Biochemist: The target is a DUF1120 domain-containing protein from Enterobacteriaceae.

Target sequence: HHNSALNPTGKSNKLVQLGRKNSTLNITCTAPTLIAVTSKDNRQSTIVALNDTSYIEKAYDTLVDMKGTKNAFGLGSAPNGQKIGAASFGIDRSNGGIHAADDTGEIPVDLIQTDHWSAATPTWKASSNGAFCSLTSCSAIERGYSVAKTGELTPVAITAVTFPLLIDAAVNDNTILGSDETIKLDGNVTISVQYL

Starting nanobody: EVQLVESGGGLVQAGGSLRLSCAASGRTSGITSMGWFRQAPGKERTFVARILLSDGRTYYADSVKGRFTISRDNAKNTVYLQMNSLKPEDTAIYYCAAYELNMAYGFEPYWGQGTQVTVSS

Predicted structure:
Amino acid sequence: HHNSALNPTGKSNKLVQLGRKNSTLNITCTAPTLIAVTSKDNRQSTIVALNDTSYIEKAYDTLVDMKGTKNAFGLGSAPNGQKIGAASFGIDRSNGGIHAADDTGEIPVDLIQTDHWSAATPTWKASSNGAFCSLTSCSAIERGYSVAKTGELTPVAITAVTFPLLIDAAVNDNTILGSDETIKLDGNVTISVQYL
Amino acid sequence: EVQLVESGGGLVQAGGSLRLSCAASGRTSGITSMGWFRQAPGKERTFVARILLSDGRTYYADSVKGRFTISRDNAKNTVYLQMNSLKPEDTAIYYCAAYELNMAYGFEPYWGQGTQVTVSS
């Protein structure tokens, strides 16, 4: 061990920040189709505790420090059995990245979500931060994402949609994980495209 | 083969204005929107503004709303970014982006080489 550099100000986040990764989910359909996106964390039991001294910095497009595990995703366990860390995972709602098209070409859309995915008639609302479902919500399959024409809250049929994805990760340091060798991250998230 | 050429960058005092231009050329028929991103030293490229070419709907990052205006020349594949009330925080390389709708891959971005904007205090 040798990498436990202290913050000179005496304020330290116990988790090492791995930074942000960007990705893109692209969906195309041969005809205008109503779709939604759901997610599942296949490593949910490995989420480290998050609190005021152990957190993911600047998560989501809101750039908030994530100090609770409700929407966190697991990164697996180290060989010594310790939980490696946690990640935030979500859709970047900034208007620069969500694109959608129908038969007429690109149309203006807003990201909408339901927290009642399992209901016979899901209720849709604007998304506040784009976060994919948490441990509890994913277990109940509660959250789904779709797009609506700007100003509306009803899914619109699309032939193409792009969802920009933000992944922010933080991990325990080597003194906790028990090795100065490379610790292999083992996150596993399923993203499903659902017909409405 | 979409080519994007930015112009209009430069050095300006805080509170001043600049107007950036981006001309698209080549195979432009599939482009559905154009916009601007910026990259400050040591930072990731971030969204600034976008305009849909079909109906002119515009989108802005919160940090520039009310100060920047994106517009287009209806007769050309050219977009403009009018930047008013500039702050030192706006110092960055500004990149033009154009998005093509691709049947196999969805929306694909094309990027210009960038133009430097420097705002002195």
């Amino acid at each position: 061990h040798h990498n436990s550099a202290l913050n000179p100000t005496g304020k330290s986040n116990k988790l090492v920040q791995l930074g942000r990764k960007n990705s893109t989910l692209n969906i195309t359909c041969t005809a205008p189709t109503l779709i939604a996106v759901t997610s599942k964390d296949n490593r949910q039991s490995t989420i480290v505790a998050l609190n005021d001294t152990s957190y993911i910095e600047k998560a989501y497009d809101t750039l908030v420090d994530m100090k609770g595990t409700k929407n966190a995703f697991g990164l697996g366990s180290a060989p010594n059995g310790q939980k490696i860390g946690a990640a935030s995972f979500g859709i970047d709602r900034s208007n620069g990245g969500i694109h959608a098209a129908d038969d007429t070409g690109e149309i203006p859309v807003d990201l909408i979500q339901t927290d009642h995915w399992s209901a016979a008639t899901p209720t849709w609302k604007a998304s506040s931060n784009g976060a994919f479902c948490s441990l509890t919500s994913c277990s109940a399959i509660e959250r789904g994402y779709s797009v609506a024409k700007t100003g509306e809250l009803t899914p619109v049929a699309i032939t193409a949609v792009t969802f920009p994805l933000l992944i922010d990760a933080a991990v325990n340091d080597n003194t906790i994980l028990g090795s100065d060798e490379t610790i292999k991250l083992d996150g596993n998230v399923t993203i499903s495209v659902q017909y409405l | 083969e979409v080519q994007l050429v930015e112009s209009g960058g430069g050095l300006v005092q805080a509170g001043g204005s600049l107007r950036l231009s981006c001309a698209a050329s080549g195979r432009t028929s599939g482009i559905t929107s154009m916009g601007w991103f910026r990259q400050a030293p040591g930072k990731e490229r971030t969204f600034v503004a976008r305009i849909l070419l079909s109906d002119g709907r515009t989108y802005y990052a919160d940090s520039v709303k009310g100060r920047f205006t994106i517009s287009r020349d209806n007769a050309k594949n050219t977009v403009y970014l009018q930047m008013n009330s500039l702050k030192p925080e706006d110092t960055a390389i500004y990149y033009c982006a154009a998005y093509e709708l691709n049947m196999a891959y969805g929306f694909e971005p094309y990027w210009g080489q960038g133009t430097q904007v420097t705002v002195s205090s």

Structural biologist: Every complex we discuss is a computed model, so structures and binding outcomes alike are predictions, not measurements.

Biochemist: Numbering each chain sequentially, what does the binder's Tyr99Phe + Gly106Pro do in the first round?

Structural biologist: In CDR3, Tyr99 rests against target His99, and Gly106 grazes target Thr28. The pair comes out far behind in the prediction, with no reliable binding pose. Either the lost hydroxyl or proline's rigid backbone could be responsible.

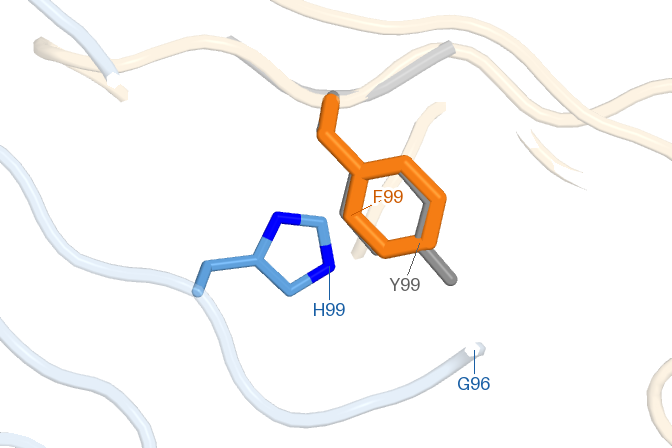
Tyr99Phe overlaid on the earlier pose, with the old side chain gray, the new one orange, and target Gly96 and His99 blue. In every panel, a dashed line is a polar contact in that particular model; a bond that most other predictions lack is treated as absent in the text.

Biochemist: What about Gly106Asn alone?

Structural biologist: Replacing that glycine beside target Thr28 gives a design far inferior by the score to the parent, our best design so far. No convincing complex forms, so the loop may need glycine's smallness or flexibility.

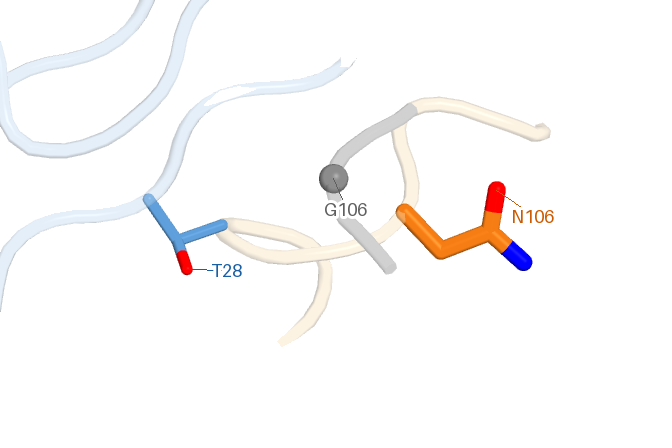
Gly106Asn beside target Thr28.

Biochemist: And Leu101Arg?

Structural biologist: This CDR3 leucine sits against target Ala101. The variant is predicted to bind much more weakly and cannot be placed with confidence. A long, charged side chain probably suits that small nonpolar patch poorly.

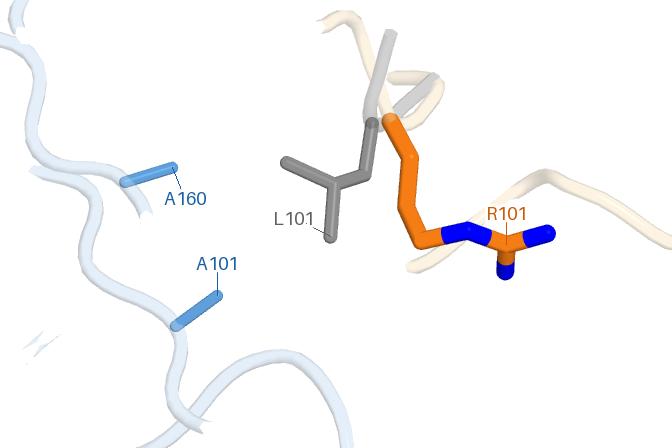
Leu101Arg overlaid on the earlier pose, with target Ala101 and Ala160.

Biochemist: How does Tyr99Ser fare?

Structural biologist: It removes the ring that meets target His99, and it underperforms badly in silico, without a dependable pose. Serine keeps a hydroxyl, which suggests that tyrosine's ring or reach matters.

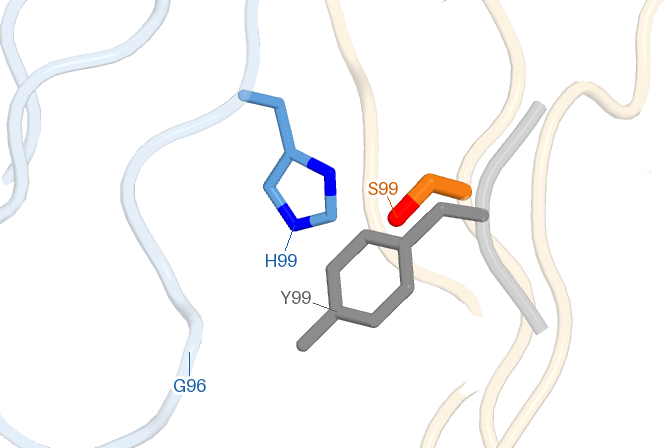
Tyr99Ser with target Gly96 and His99.

Biochemist: What happens with Glu108Lys?

Structural biologist: Glu108, in CDR3, has no lasting contact with the target. The substitution comes out ahead in the prediction and joins the parent. Lysine finds no steady partner either, so contacts don't explain the gain.

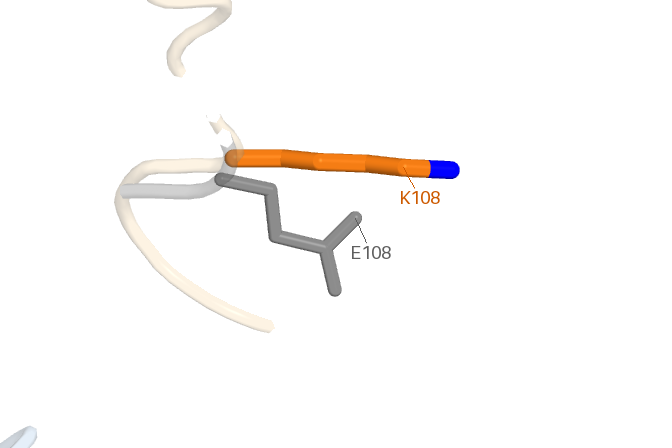
Glu108Lys, with no target residue close enough to draw.

Biochemist: And Asp55Ser + Tyr59Arg?

Structural biologist: In CDR2, Asp55 has no stable target contact, while Tyr59 leans on target Pro108. The pair is predicted to bind more tightly, and both are carried forward. Ser55 remains unengaged, but Arg59 meets target Asn95, forms a salt bridge with Asp110 and hydrogen-bonds to Thr150. That charge pairing looks favorable, though this round cannot separate the substitutions.

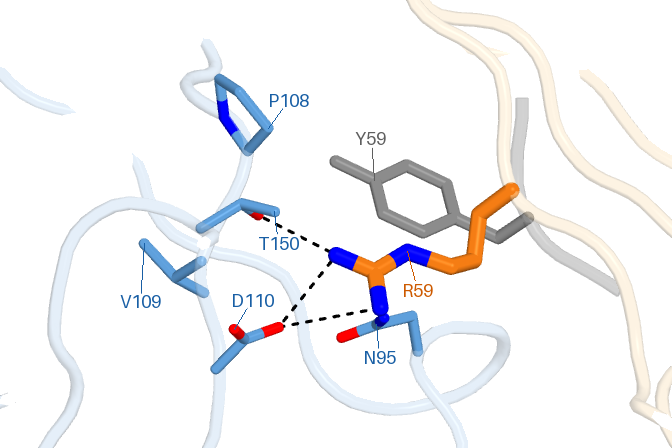
Tyr59Arg with target Asn95, Pro108, Asp110 and Thr150.

Biochemist: What does Gly30Ser do?

Structural biologist: This CDR1 glycine makes no consistent target contact. The variant is about level by the score, so the parent stays. Serine likewise engages nothing steadily.

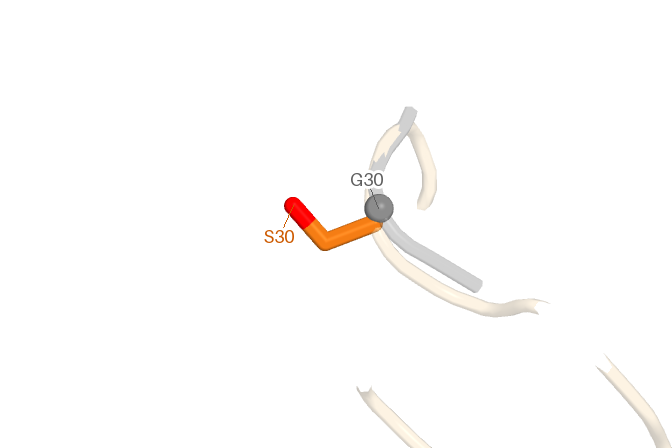
Gly30Ser, with no target residue within drawing range.

Biochemist: How about Ser33Arg + Leu52Thr?

Structural biologist: Ser33 in CDR1 hydrogen-bonds to target Glu106, and Leu52 in CDR2 covers target Glu106, Ile107 and Pro108. The pair falls far behind in the prediction, with no trustworthy pose. Arginine may be too large despite its complementary charge, or threonine too short.

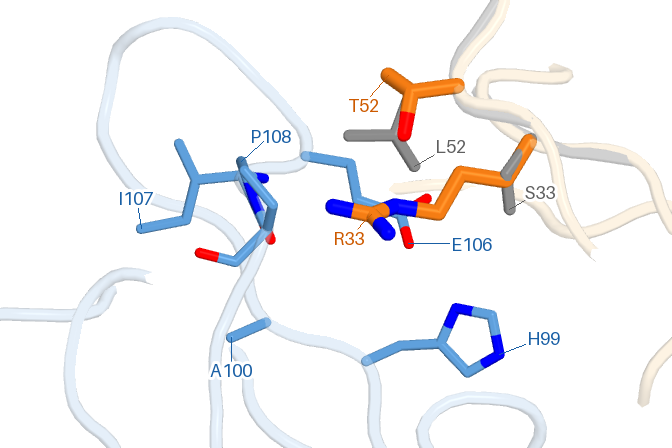
Ser33Arg + Leu52Thr overlaid on the earlier pose, with target Glu106, Ile107 and Pro108.

Biochemist: And Thr32His + Ala104Phe?

Structural biologist: Thr32 in CDR1 nestles against target Glu106 and hydrogen-bonds to it, while Ala104 in CDR3 brushes target Thr28. This variant greatly underperforms in silico, and its placement is uncertain. Either larger side chain could crowd the interface.

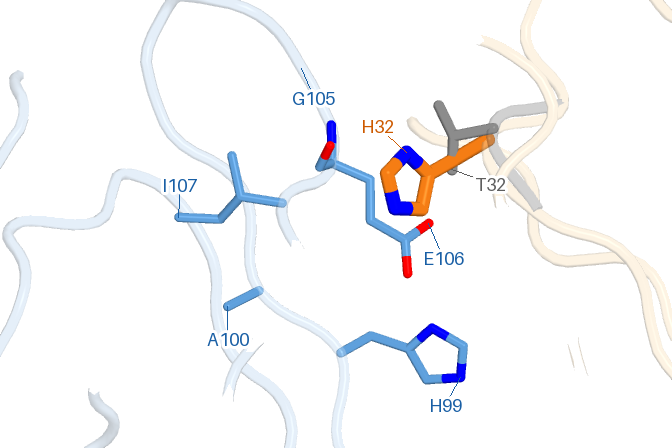
Thr32His overlaid on the earlier pose, with target Gly105, Glu106 and Ile107.

Biochemist: What comes of Ser33Arg + Phe107Tyr?

Structural biologist: Ser33 bonds to target Glu106, and Phe107 in CDR3 lies across target His99, Ala100, Ala101, Glu106 and Ala160. The variant is predicted to bind far more weakly and has no settled pose. Burying a hydroxyl might be costly, but Arg33 alone could explain the loss.

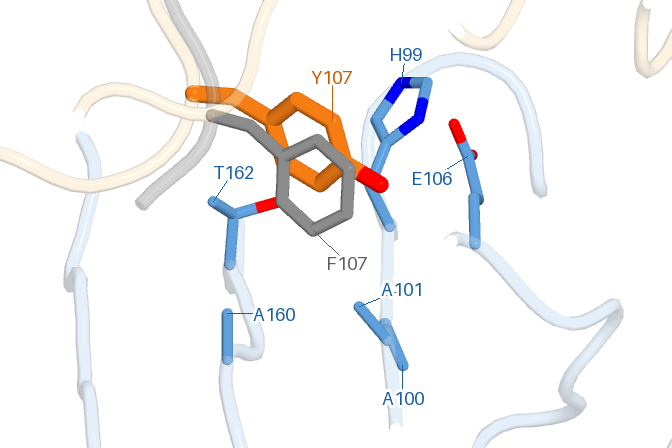
Phe107Tyr overlaid on the earlier pose, with target His99, Ala100, Ala101, Glu106 and Ala160.

Biochemist: And Ser33Arg + Tyr99Arg?

Structural biologist: The original residues meet target Glu106 and His99, respectively. The result is far inferior by the score, again without a credible complex. Losing the aromatic ring may hurt, as may crowding at binder position 33, but their effects are entangled.

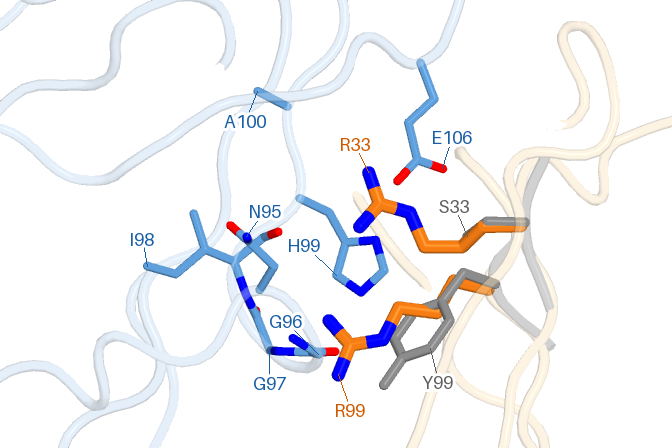
Ser33Arg + Tyr99Arg overlaid on the earlier pose, with target Gly96, His99 and Glu106.

Biochemist: What does the reversal Arg59Tyr show?

Structural biologist: Arg59 engages target Asn95, Asp110 and Thr150. The reversal roughly ties in the prediction, and the parent keeps arginine. Tyrosine only skims target Pro108, Val109 and Thr150, while binder Arg57 settles against Thr150, perhaps compensating. This suggests that Asp55Ser supplies much of the earlier pair's gain, although contacts don't show how.

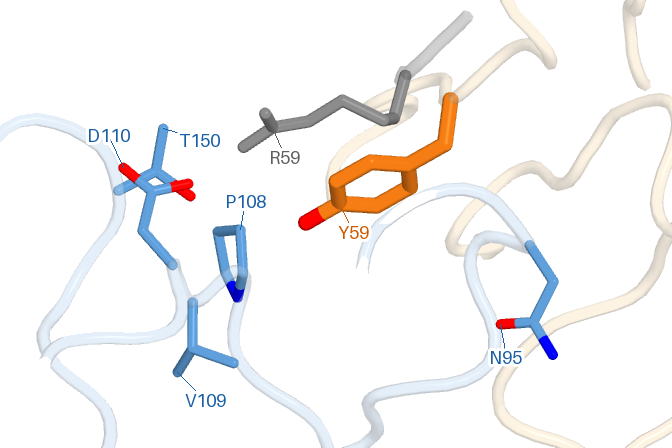
Arg59Tyr with target Asn95, Pro108, Val109, Asp110 and Thr150.

Biochemist: How does Ser33Ile do?

Structural biologist: It removes the hydroxyl that bonds to target Glu106, and it underperforms the parent in silico. The binder adopts a different pose, with Ile33 lightly touching target Val16, Ile176 and Leu177. Serine's hydrogen bond probably helps set the original orientation.

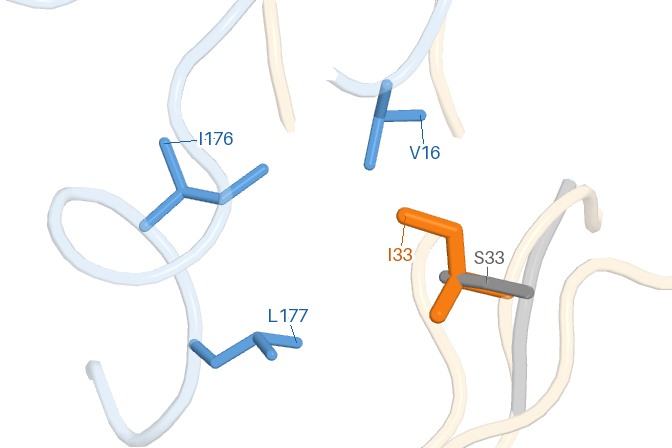
Ser33Ile with the old binder overlaid on the new pose, near target Val16, Ile176 and Leu177.

Biochemist: And Leu52His?

Structural biologist: Leucine lies along target Glu106, Ile107 and Pro108. With histidine, the design is predicted to bind much more weakly, and no clear pose emerges. A flat, polar ring probably cannot reproduce leucine's nonpolar fit.

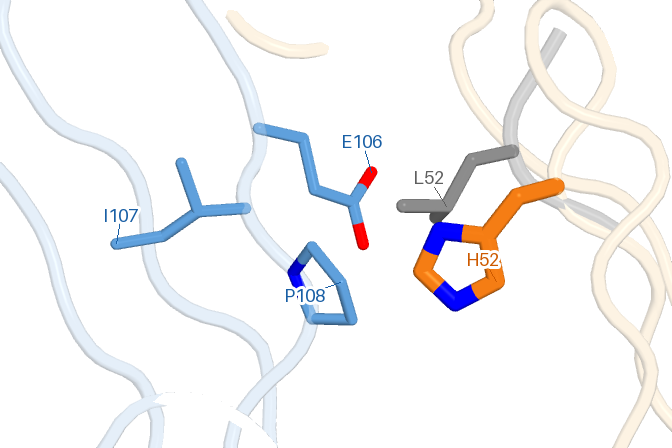
Leu52His with target Glu106, Ile107 and Pro108.

Biochemist: What about Ser33Gly + Leu52Ser?

Structural biologist: Both original residues touch target Glu106, with leucine extending to Ile107 and Pro108. The pair comes out far behind in the prediction and lacks a reliable placement. Shrinking them presumably sacrifices a hydrogen bond and nonpolar packing, at unknown individual cost.

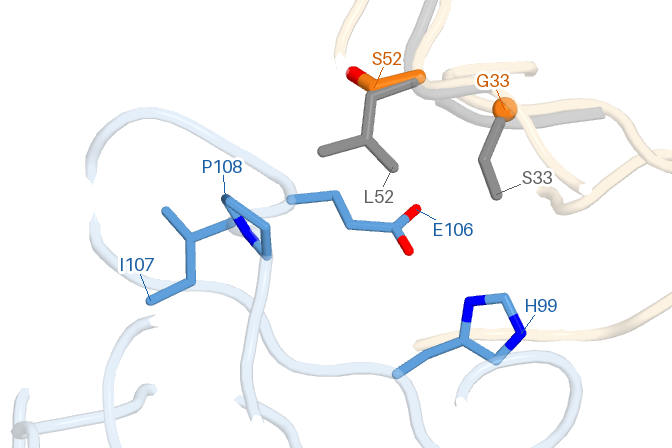
Ser33Gly + Leu52Ser overlaid on the earlier pose, with target His99, Glu106, Ile107 and Pro108.

Biochemist: What happens with Arg50Gln?

Structural biologist: Arg50 in CDR2 presses against target His99 and hydrogen-bonds to it and to the backbone of Asn95 and Ile98. The variant outperforms in silico and becomes the parent. Gln50 only grazes target His99 and Glu106, but CDR3 contacts shift. Binder Leu101 trades target Ala101 for Ala160, and binder Met103 gains packing and a backbone hydrogen bond with target Thr28. The smaller, neutral residue may let that loop seat better.

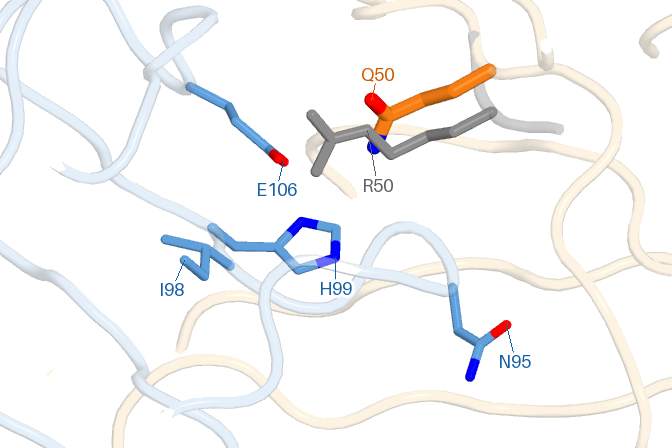
Arg50Gln with target Asn95, Ile98, His99 and Glu106.

Biochemist: And Arg59Tyr + Leu101Phe?

Structural biologist: Arg59 now pairs with target Asp110 and hydrogen-bonds to Thr150 and the Val109 backbone, while Leu101 contacts target Ala160. The variant is far inferior by the score, with no convincing pose. Lost polar contacts, phenylalanine's bulk or both could be responsible.

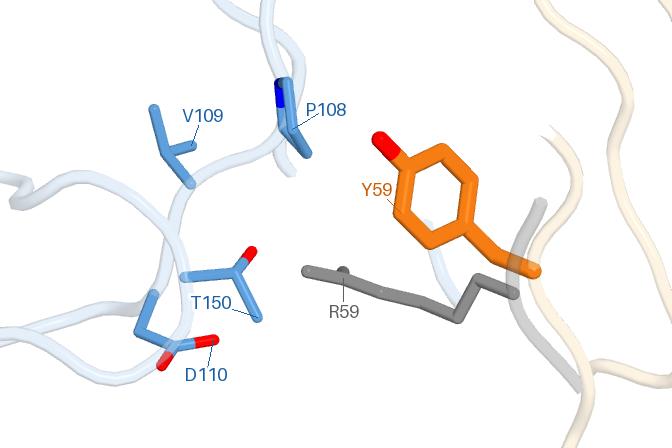
Arg59Tyr with target Pro108, Val109, Asp110 and Thr150.

Biochemist: What about Arg59Tyr alone on this parent?

Structural biologist: It replaces the same links to target Val109, Asp110 and Thr150, and comes out behind in the prediction. Tyrosine rests on target Pro108, and binder Gln50 gains a hydrogen bond to target Glu106, apparently too little compensation. Arg59 thus seems to matter more once Gln50 is present. The milder loss also suggests that Leu101Phe adds harm in the previous round.

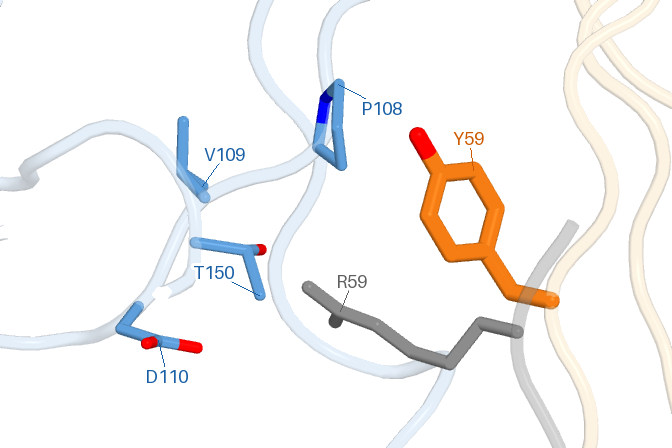
Arg59Tyr alone, with target Pro108, Val109, Asp110 and Thr150.

Biochemist: Which design is best overall?

Structural biologist: The one carrying Arg50Gln + Asp55Ser + Tyr59Arg + Glu108Lys. It comes out far ahead of the start in the prediction, with moderate confidence in its modeled interface.

Final sequence: EVQLVESGGGLVQAGGSLRLSCAASGRTSGITSMGWFRQAPGKERTFVAQILLSSGRTRYADSVKGRFTISRDNAKNTVYLQMNSLKPEDTAIYYCAAYELNMAYGFKPYWGQGTQVTVSS

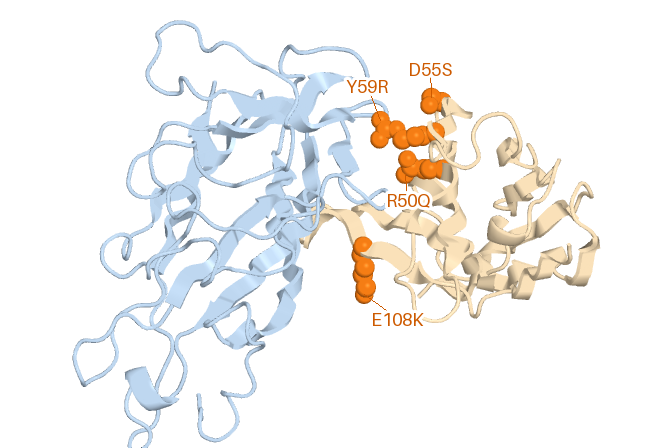
The final complex, with the target pale blue, the binder pale orange and the substituted side chains as orange spheres.

Biochemist: So what does this target want from a binder?

Structural biologist: The predictions favor small hydrogen-bonding residues, Thr32 and Ser33, at target Glu106, with nonpolar Leu52 alongside. In CDR3 they favor aromatic Tyr99 on target His99, aliphatic Leu101 at target Ala160, and glycine at binder position 106. Phe107 spans the target's alanine-rich patch, Met103 meets target Thr28, and framework Phe37 and Phe47 cover target Asn95, though no round isolates these four or Thr32.

They also favor neutral Gln50 combined with positive Arg59 facing target Asp110. Ser55 and Lys108 each remove a negative charge from the binder and appear to help without steady contacts. By the score, the changes to avoid are bulk at binder positions 33 and 106, polar replacements for Leu52, charge or a large ring at Leu101, and loss of the Tyr99 ring.